A phenylalanine, set in a loop between an isoleucine and a glutamate, marked the site on the target, a restriction endonuclease domain-containing protein from Kosmotoga. The binder was a nanobody (VHH), numbered here sequentially along its chain, as is the target. All structures and binding outcomes were predicted rather than measured.

Target sequence: MNLEPNNEKPKIEESLVKGIASALQKAPIRSAERIYLSDLWVITSLPEDLIIEVLSKNIFELPEGVKCVIDDRHRKKRVIYPKDQKNNVENGKHDQSDN

Starting nanobody: QVQLQESGGGLVQAGGSLRLSCAASGRTDIVKSMGWFRQAPGKEREFVAAVLLKGGTTYYADSVKGRFTISRDNAKNTVFLQMNSLKPEDTAVYYCAGGRYPFASPNEDLYDYWGKGTQVTVSS

Structure prediction before any mutation:
């Protein structure tokens, strides 16, 4: 019997979400008010793709002075949090001088 | 020890609007997130919307995006759900949920406190 649905997964997910929430509060604040994914990996010891998945499925309070979390594994750094959620007022100008 | 009390449910015609309130009492200083879930008869409870009380970041289920707005009044420890363009499939008991960690989730198991629910019925 190898396919018993197990409904105890909330405990593991709870630990992951809490761990990432804690790491967001501890991570170094990088230039332009950012937290790097690689710093979250160092703090949590979680695989970076798992961190990205958890960030995409939940909302987290960011520390004061932090605007976003960046995937810094690649030359083109990408915002991975906040999740890009279309609002009705999202349409804008081209002016995005990220600070 | 936190208590959540929903109010504002009722009967409304399709296309109409309704505003739910959830007031938190007790140790409200430990509540960091609040959200709404709903359960229709014979269905599992599903996520509707959540808000982080610090900063006000919100998150919505796809089925309600653009129609529902979650908001907060931190001075009164209250969150609201403004429901516009209501459809019969929005008929459910709506539950307020609260969490004591600085995150919010569509996963109901990540919330620590629950209200008893308020009925919303949308008639054709």
């Amino acid at each position: 019997m190898n396919l018993e649905p197990n409904n105890e997964k909330p405990k593991i997910e709870e630990s992951l979400v809490k761990g990432i929430a804690s790491a967001l509060q501890k991570a170094p604040i990088r230039s332009a008010e950012r937290i790097y994914l690689s710093d979250l990996w160092v703090i949590t010891s979680l695989p970076e793709d798992l961190i990205i998945e958890v960030l995409s499925k939940n909302i987290f309070e960011l520390p004061e002075g932090v605007k976003c979390v960046i995937d810094d594994r690649h030359r083109k750094k990408r915002v991975i949090y906040p999740k890009d959620q279309k609002n009705n007022v999202e349409n804008g100008k081209h002016d995005q001088s990220d600070n | 020890q936190v208590q959540l009390q929903e109010s504002g449910g009722g009967l409304v015609q399709a296309g109409g609007s309704l505003r739910l309130s959830c007031a938190a009492s007790g140790r409200t200083d430990i509540v960091k997130s609040m959200g709404w879930f709903r359960q229709a008869p014979g269905k599992e409870r599903e996520f509707v919307a959540a808000v982080l009380l610090k900063g006000g970041t919100t998150y919505y289920a796809d089925s309600v995006k653009g129609r529902f707005t979650i908001s907060r009044d931190n001075a009164k420890n209250t969150v609201f759900l403004q429901m516009n363009s209501l459809k019969p499939e929005d008929t459910a008991v709506y539950y307020c949920a609260g969490g004591r960690y600085p995150f919010a989730s569509p996963n109901e198991d990540l919330y620590d406190y629950w209200g008893k629910g308020t009925q919303v019925t949308v008639s054709s």

In the starting model, CDR2 residues L52, K54, T57 and Y59 lay against the target's I59–E61 loop, to which CDR3 residues P102 and A104 made backbone-to-backbone hydrogen bonds. Binder F103 sat between target F60 and a helix bearing V17, K18 and A21, and binder L110 rested on E14 and V17 of that helix.

Step 1 combined Y101K and F103S in CDR3: a far worse predicted binder. Y101 had hydrogen-bonded to target K18, and F103 had covered target V17, K18, A21 and F60. The variant could not be placed reliably. Losing the ring from that largely nonpolar patch was a plausible cause, although the two swaps were not separated. The starting design was kept.

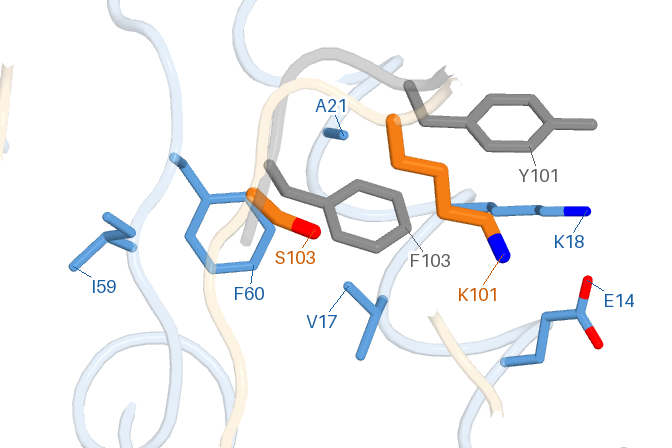
F103S and Y101K are overlaid on the earlier pose near target V17, K18, A21 and F60, with old side chains gray, new ones orange and target residues blue. These views use one predicted model apiece and draw its polar contacts as dashes; the text follows the consensus of the predictions, so the two can differ.

In step 2, the Y101G mutant looked like an improvement in the prediction, and it became the running best. Glycine made no stable contact where tyrosine had met target K18, the nanobody shifted, and binder K54 lost its salt bridge to target E61. These losses did not explain the gain; a more flexible CDR3 may have settled more comfortably.

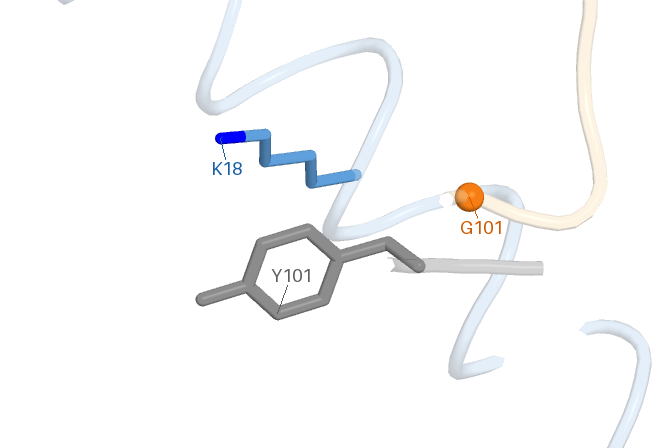
Y101G is shown beside target K18.

After G55S and F103Y in step 3, predicted binding improved, and both were carried forward. In CDR2, G55 had only grazed target D95, whereas S55 hydrogen-bonded to target E61 through both backbone and side chain. The pose moved, and the binder's K54 backbone also reached that glutamate. Y103 kept the phenylalanine's partners, so the added donors around the carboxylate offered the likelier explanation, though neither swap was tested alone.

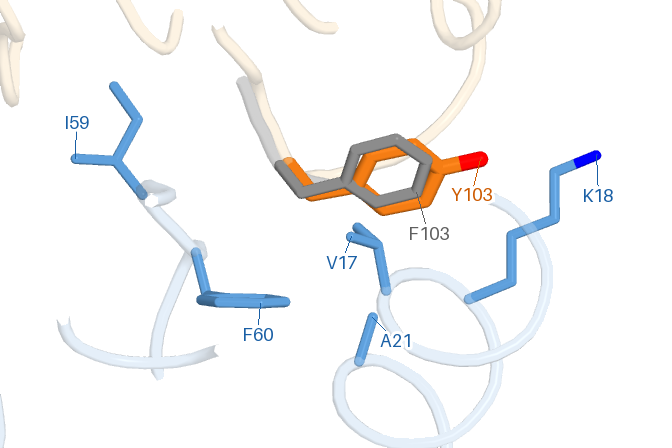
F103Y is shown among target V17, K18, A21 and F60.

What Y59A and Y103I did in step 4 was sharply reduce predicted binding, and neither was kept. Binder Y59 had spanned target K57, I59 and K83, but alanine reached only I59. In a shifted pose, I103 met the same target residues as the tyrosine. Either smaller side chain may have covered its surface less fully than a flat ring.

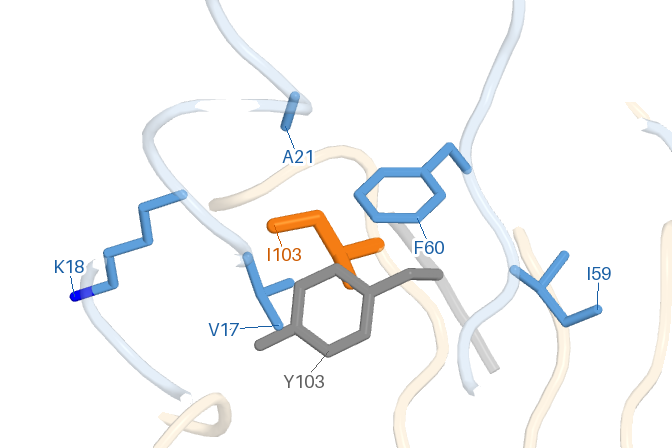
Y103I is shown with target V17, K18, A21 and F60.

Step 5 assessed L53Q with T58V; the computed verdict was inconsequential, and the running best stood. Before and after, binder position 53 only brushed target E61, and position 58 only brushed target I59. Such marginal CDR2 positions apparently had room for changes in polarity.

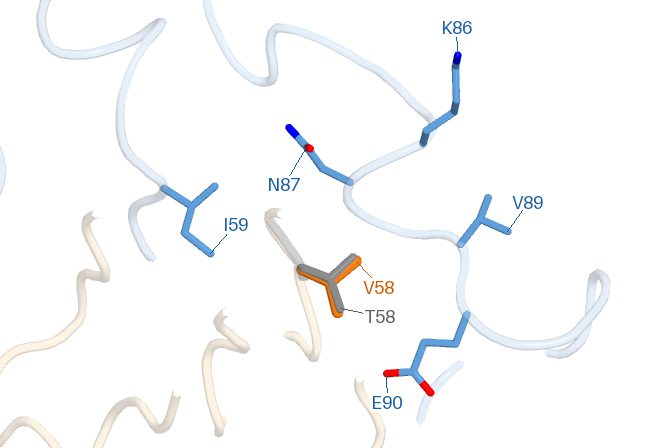
T58V is shown near target I59, N87 and V89, with the old binder overlaid on the new pose.

Step 6 paired L53I with L110A: a worse predicted binder, which was set aside. Binder position 53 remained marginal. L110 had lain across target E14, V17 and K18, whereas alanine scarcely reached E14. The nanobody moved and its Y103 gained a hydrogen bond to target E14, which seemingly did not make up for the lost packing against the helix.

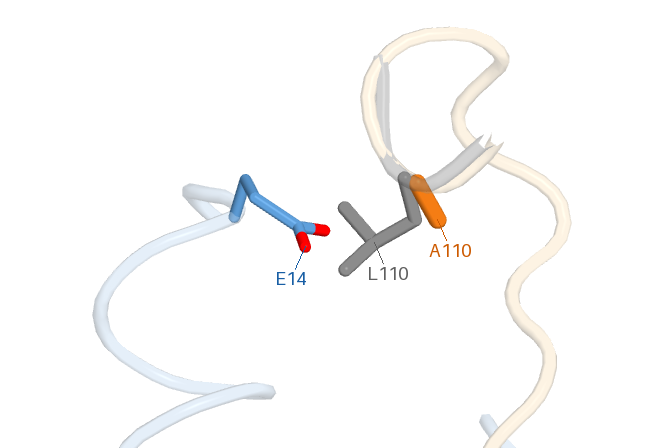
L110A is shown beside target E14, with the old binder overlaid on the new pose.

In step 7, the L52K and L110K mutant looked like a large setback in the prediction and was dropped. L52 had covered target I59, F60 and E61, and L110 the target helix; with lysines there, no dependable pose emerged. Burying a charge is costly, which could have applied at either position.

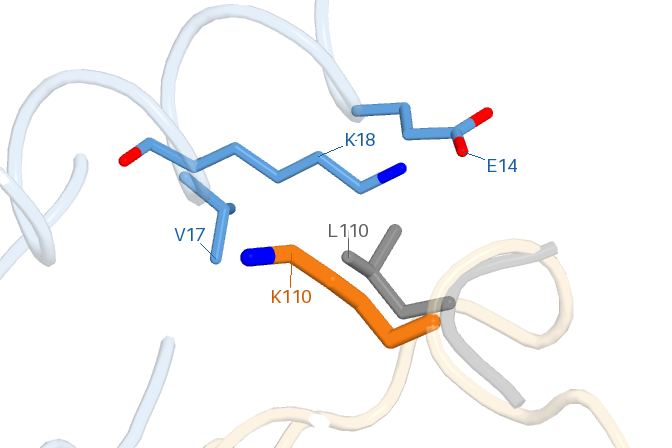
L110K is overlaid on the earlier pose beside target E14, V17 and K18.

After L52N and Y59E in step 8, predicted binding deteriorated greatly, leaving the running best unchanged. Both original side chains had leaned on target I59 and nearby residues, and the variant's placement was too uncertain to assign contacts. An amide and a carboxylate were probably poor cover for this hydrophobic stretch, despite target K57 and K83 close by.

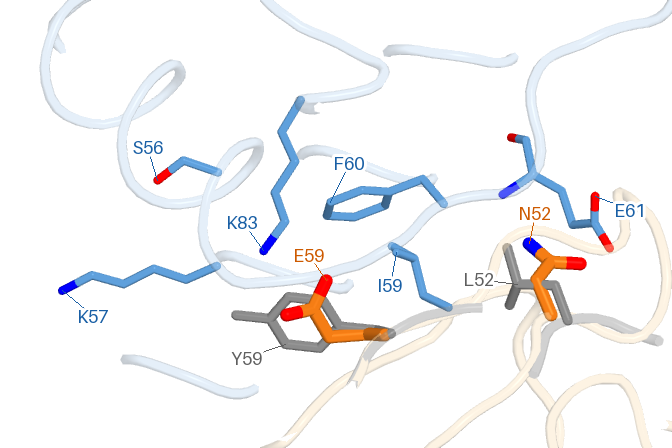
Y59E and L52N are overlaid on the earlier pose near target K57, I59, F60, E61 and K83.

The effect of S55N and D109F in step 9 was to reduce predicted binding severely, and the pair was discarded. N55 lost the serine's hydrogen bonds to target E61, and the bond from the binder's K54 backbone went too. F109, like the aspartate before it, only skimmed target E14. The contacts therefore pointed toward disruption in CDR2, without excluding a cost from the phenylalanine.

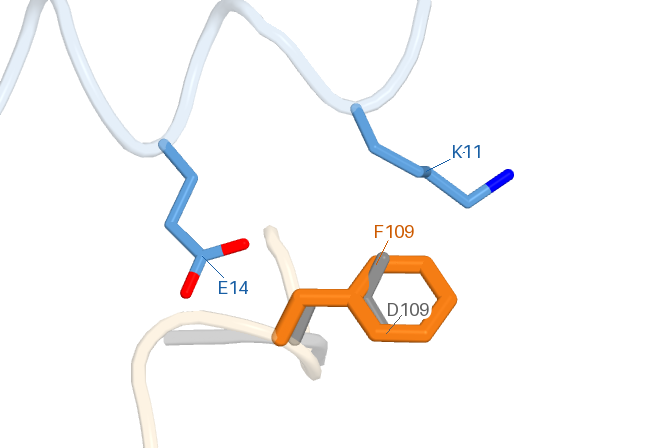
D109F is shown near target K11 and E14.

Step 10 assessed L110F alone; the computed verdict was detrimental, and leucine stayed. The ring retained target E14 and V17 but exchanged K18 for E13 as the pose shifted. Hydrophobicity alone was evidently not enough here, and leucine's size and shape probably suited the helix better.

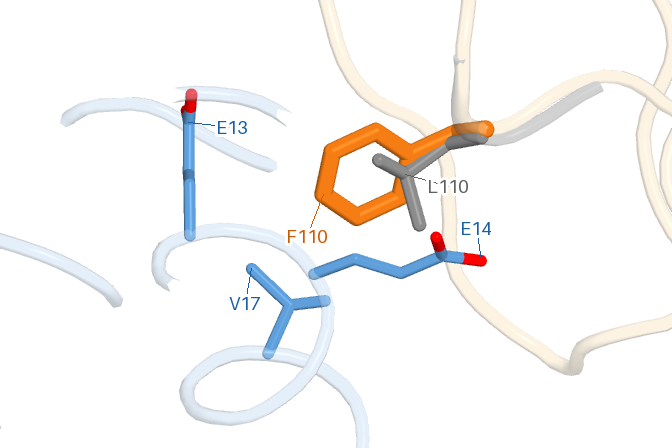
L110F is shown with target E13, E14 and V17, with the old binder overlaid on the new pose.

Step 11 introduced P102L and D109N: a better predicted binder, and the new running best. L102 preserved the proline's packing and backbone hydrogen bond with target E61 while extending to target Q25. N109 packed against and hydrogen-bonded to target E14, which the aspartate had hardly touched. An amide can donate to a glutamate that a carboxylate would repel, so either swap could have contributed.

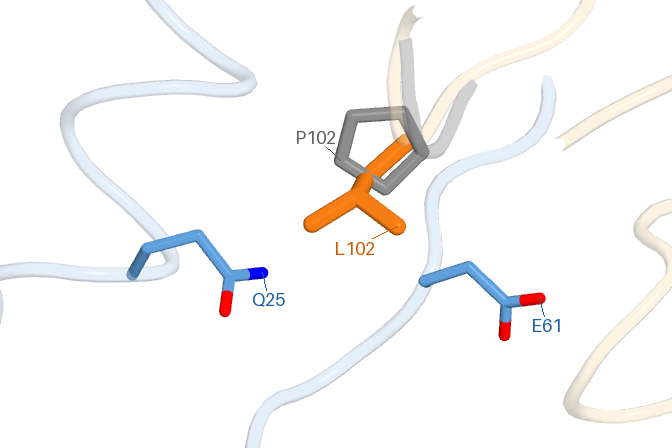
P102L is shown with target Q25 and E61, with the old binder overlaid on the new pose.

In step 12, the T57Y and L110Y mutant looked far weaker in the prediction and was not retained. Binder T57 had rested on target I59, but the tyrosine lay against target Y81 and P82 instead. Y110 gave up the leucine's hold on the helix, keeping only a glancing contact with target E14. Both rings may have been too bulky for the original spaces.

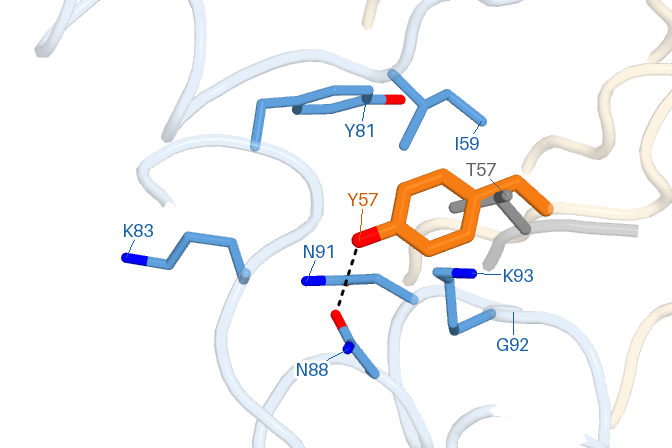
T57Y is shown near target I59, Y81, K83 and N88.

After S55H and N109K in step 13, predicted binding remained comparable, and the running best stood. H55 kept only the backbone hydrogen bond to target E61, and K109 lost the asparagine's bond to target E14. Elsewhere, binder N107 gained contacts with target K11 and the I12 backbone, while binder E44 approached the like-charged target E8. Gains and losses may have offset each other.

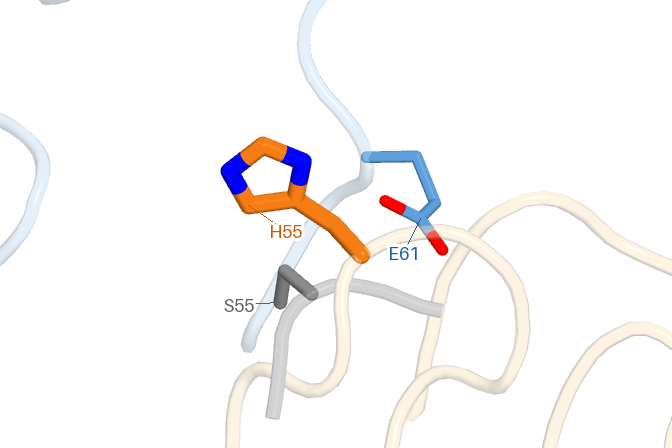
S55H is shown beside target E61.

What S55L and T57L did in step 14 was greatly reduce predicted binding, so both were dropped. L55 touched target E61 without the serine's hydrogen bonds, and L57 made only faint contacts where threonine had sat on target I59. As the pose moved, binder K54 and N109 lost their hydrogen bonds to target E61 and E14, respectively. Nonpolar contact seemed a poor substitute for donors around a carboxylate.

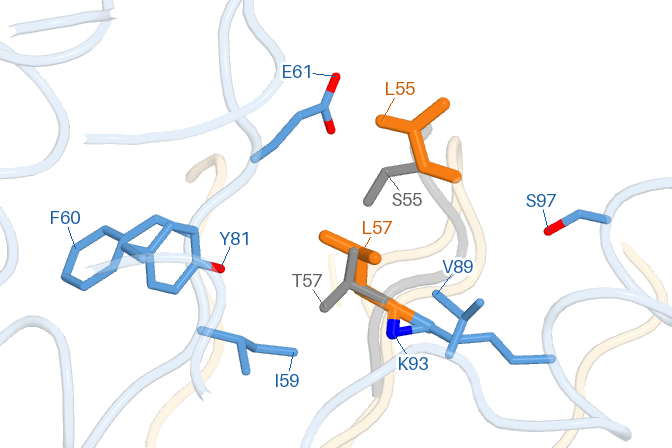
T57L and S55L are shown near target I59, F60, E61 and Y81.

Step 15 assessed K54H alone; the computed verdict was neutral, and lysine was retained. Histidine lost the salt bridge to target E64 but preserved the backbone hydrogen bond to target E61. The salt bridge thus appeared to add little, as is common for ion pairs exposed to water.

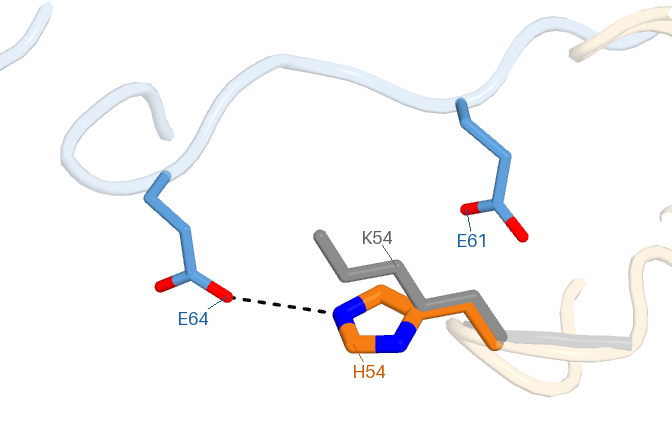
K54H is shown with target E61 and E64.

Step 16 combined T57N and Y103F: no appreciable change in predicted binding, and no change to the running best. N57 loosened the threonine's contact with target I59, while F103 covered target V17, K18, A21 and F60 as tyrosine had. This suggested that the ring at binder position 103 mattered more than its hydroxyl.

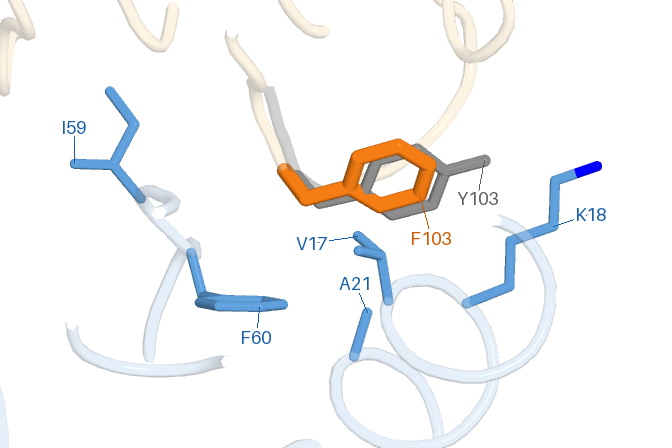
Y103F is shown among target V17, K18, A21 and F60.

In step 17, the L102I and Y103K mutant looked like a major loss in the prediction and was rejected. L102 had contacted target Q25 and E61, and Y103 had bridged the target's helix and F60, but the variant found no credible pose. A charge in place of that ring was the likelier cause, though the isoleucine may have shared in it.

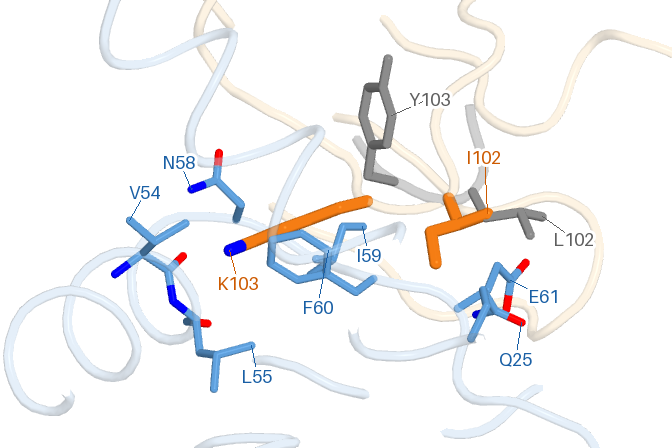
Y103K and L102I are overlaid on the earlier pose near target Q25, I59, F60 and E61.

After S55R and Y103F in step 18, predicted binding remained much the same, and neither was adopted. F103 again kept the tyrosine's partners. R55 lost the serine's side-chain bond to target E61 but held the backbone one, and added hydrogen bonds to the target backbone at L62, P63 and V66. The cost of ordering and desolvating a long, charged side chain may have cancelled those additions.

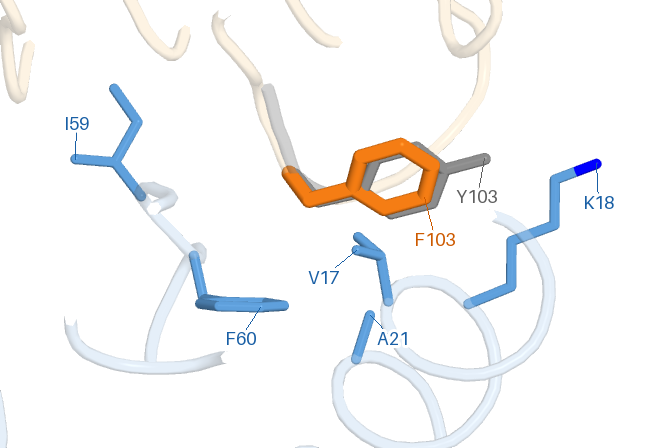
Y103F is shown against target V17, K18, A21, I59 and F60.

The effect of L102I and N109Y in step 19 was to reduce predicted binding, and the running best was kept. I102 reproduced the leucine's contacts with target Q25 and E61, whereas Y109 left target E14 for P10. The lost hydrogen bond may have mattered, but step 13 had tolerated its loss, so tyrosine's bulk or isoleucine's branching near the backbone could also have been responsible.

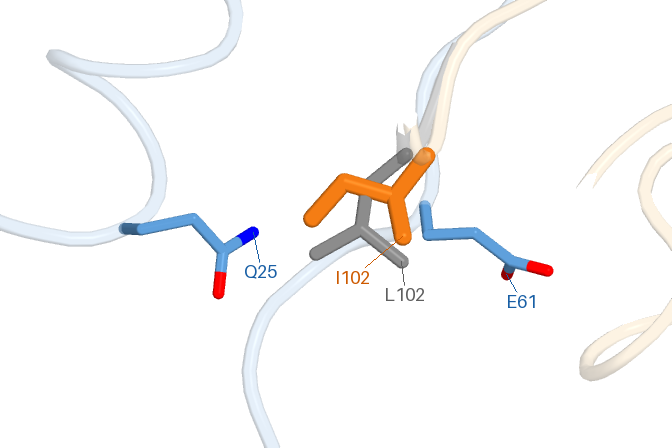
L102I is shown with target Q25 and E61.

The best design overall carried G55S, Y101G, P102L, F103Y and D109N. It was predicted to bind far better than the starting nanobody, with a confidently modelled interface.

Final nanobody: QVQLQESGGGLVQAGGSLRLSCAASGRTDIVKSMGWFRQAPGKEREFVAAVLLKSGTTYYADSVKGRFTISRDNAKNTVFLQMNSLKPEDTAVYYCAGGRGLYASPNENLYDYWGKGTQVTVSS

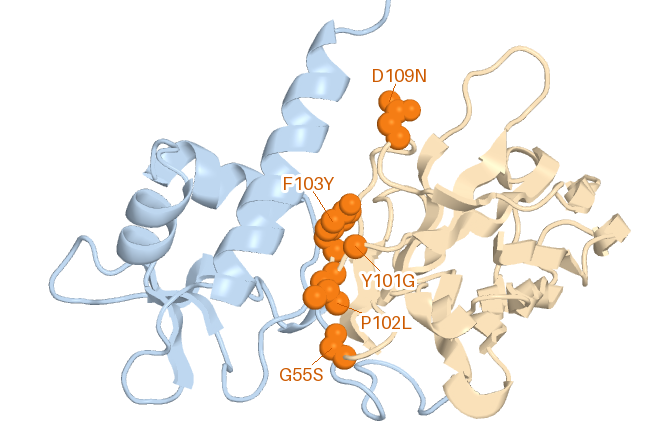
The whole final complex is shown with the target pale blue, the binder pale orange and the side chains that differ from the start as orange spheres.

For this target, the predictions favored a binder that held the loop and the neighbouring helix together. In CDR3, that meant tyrosine or phenylalanine at 103 against target V17, K18, A21 and F60, leucine at 110 along the helix, and backbone pairing from 102 and 104 to target E61 and I59. Glycine was preferred to tyrosine at binder position 101, and L102 and N109 were favored as a pair, reaching target Q25 and E14. In CDR2, L52, T57 and Y59 covered target I59, while the backbones at 54 and 55 hydrogen-bonded to target E61, an arrangement compatible with serine, histidine or arginine at 55.

The predictions disfavored phenylalanine at binder position 110 and every other variant that replaced that leucine. On the evidence of paired swaps only, they also argued against a nonaromatic residue at binder position 103 or 59, a polar or charged one at 52, tyrosine or leucine at 57, an aromatic one at 109, isoleucine at 102, and asparagine or leucine at 55, where the hydrogen bonds to target E61 were lost.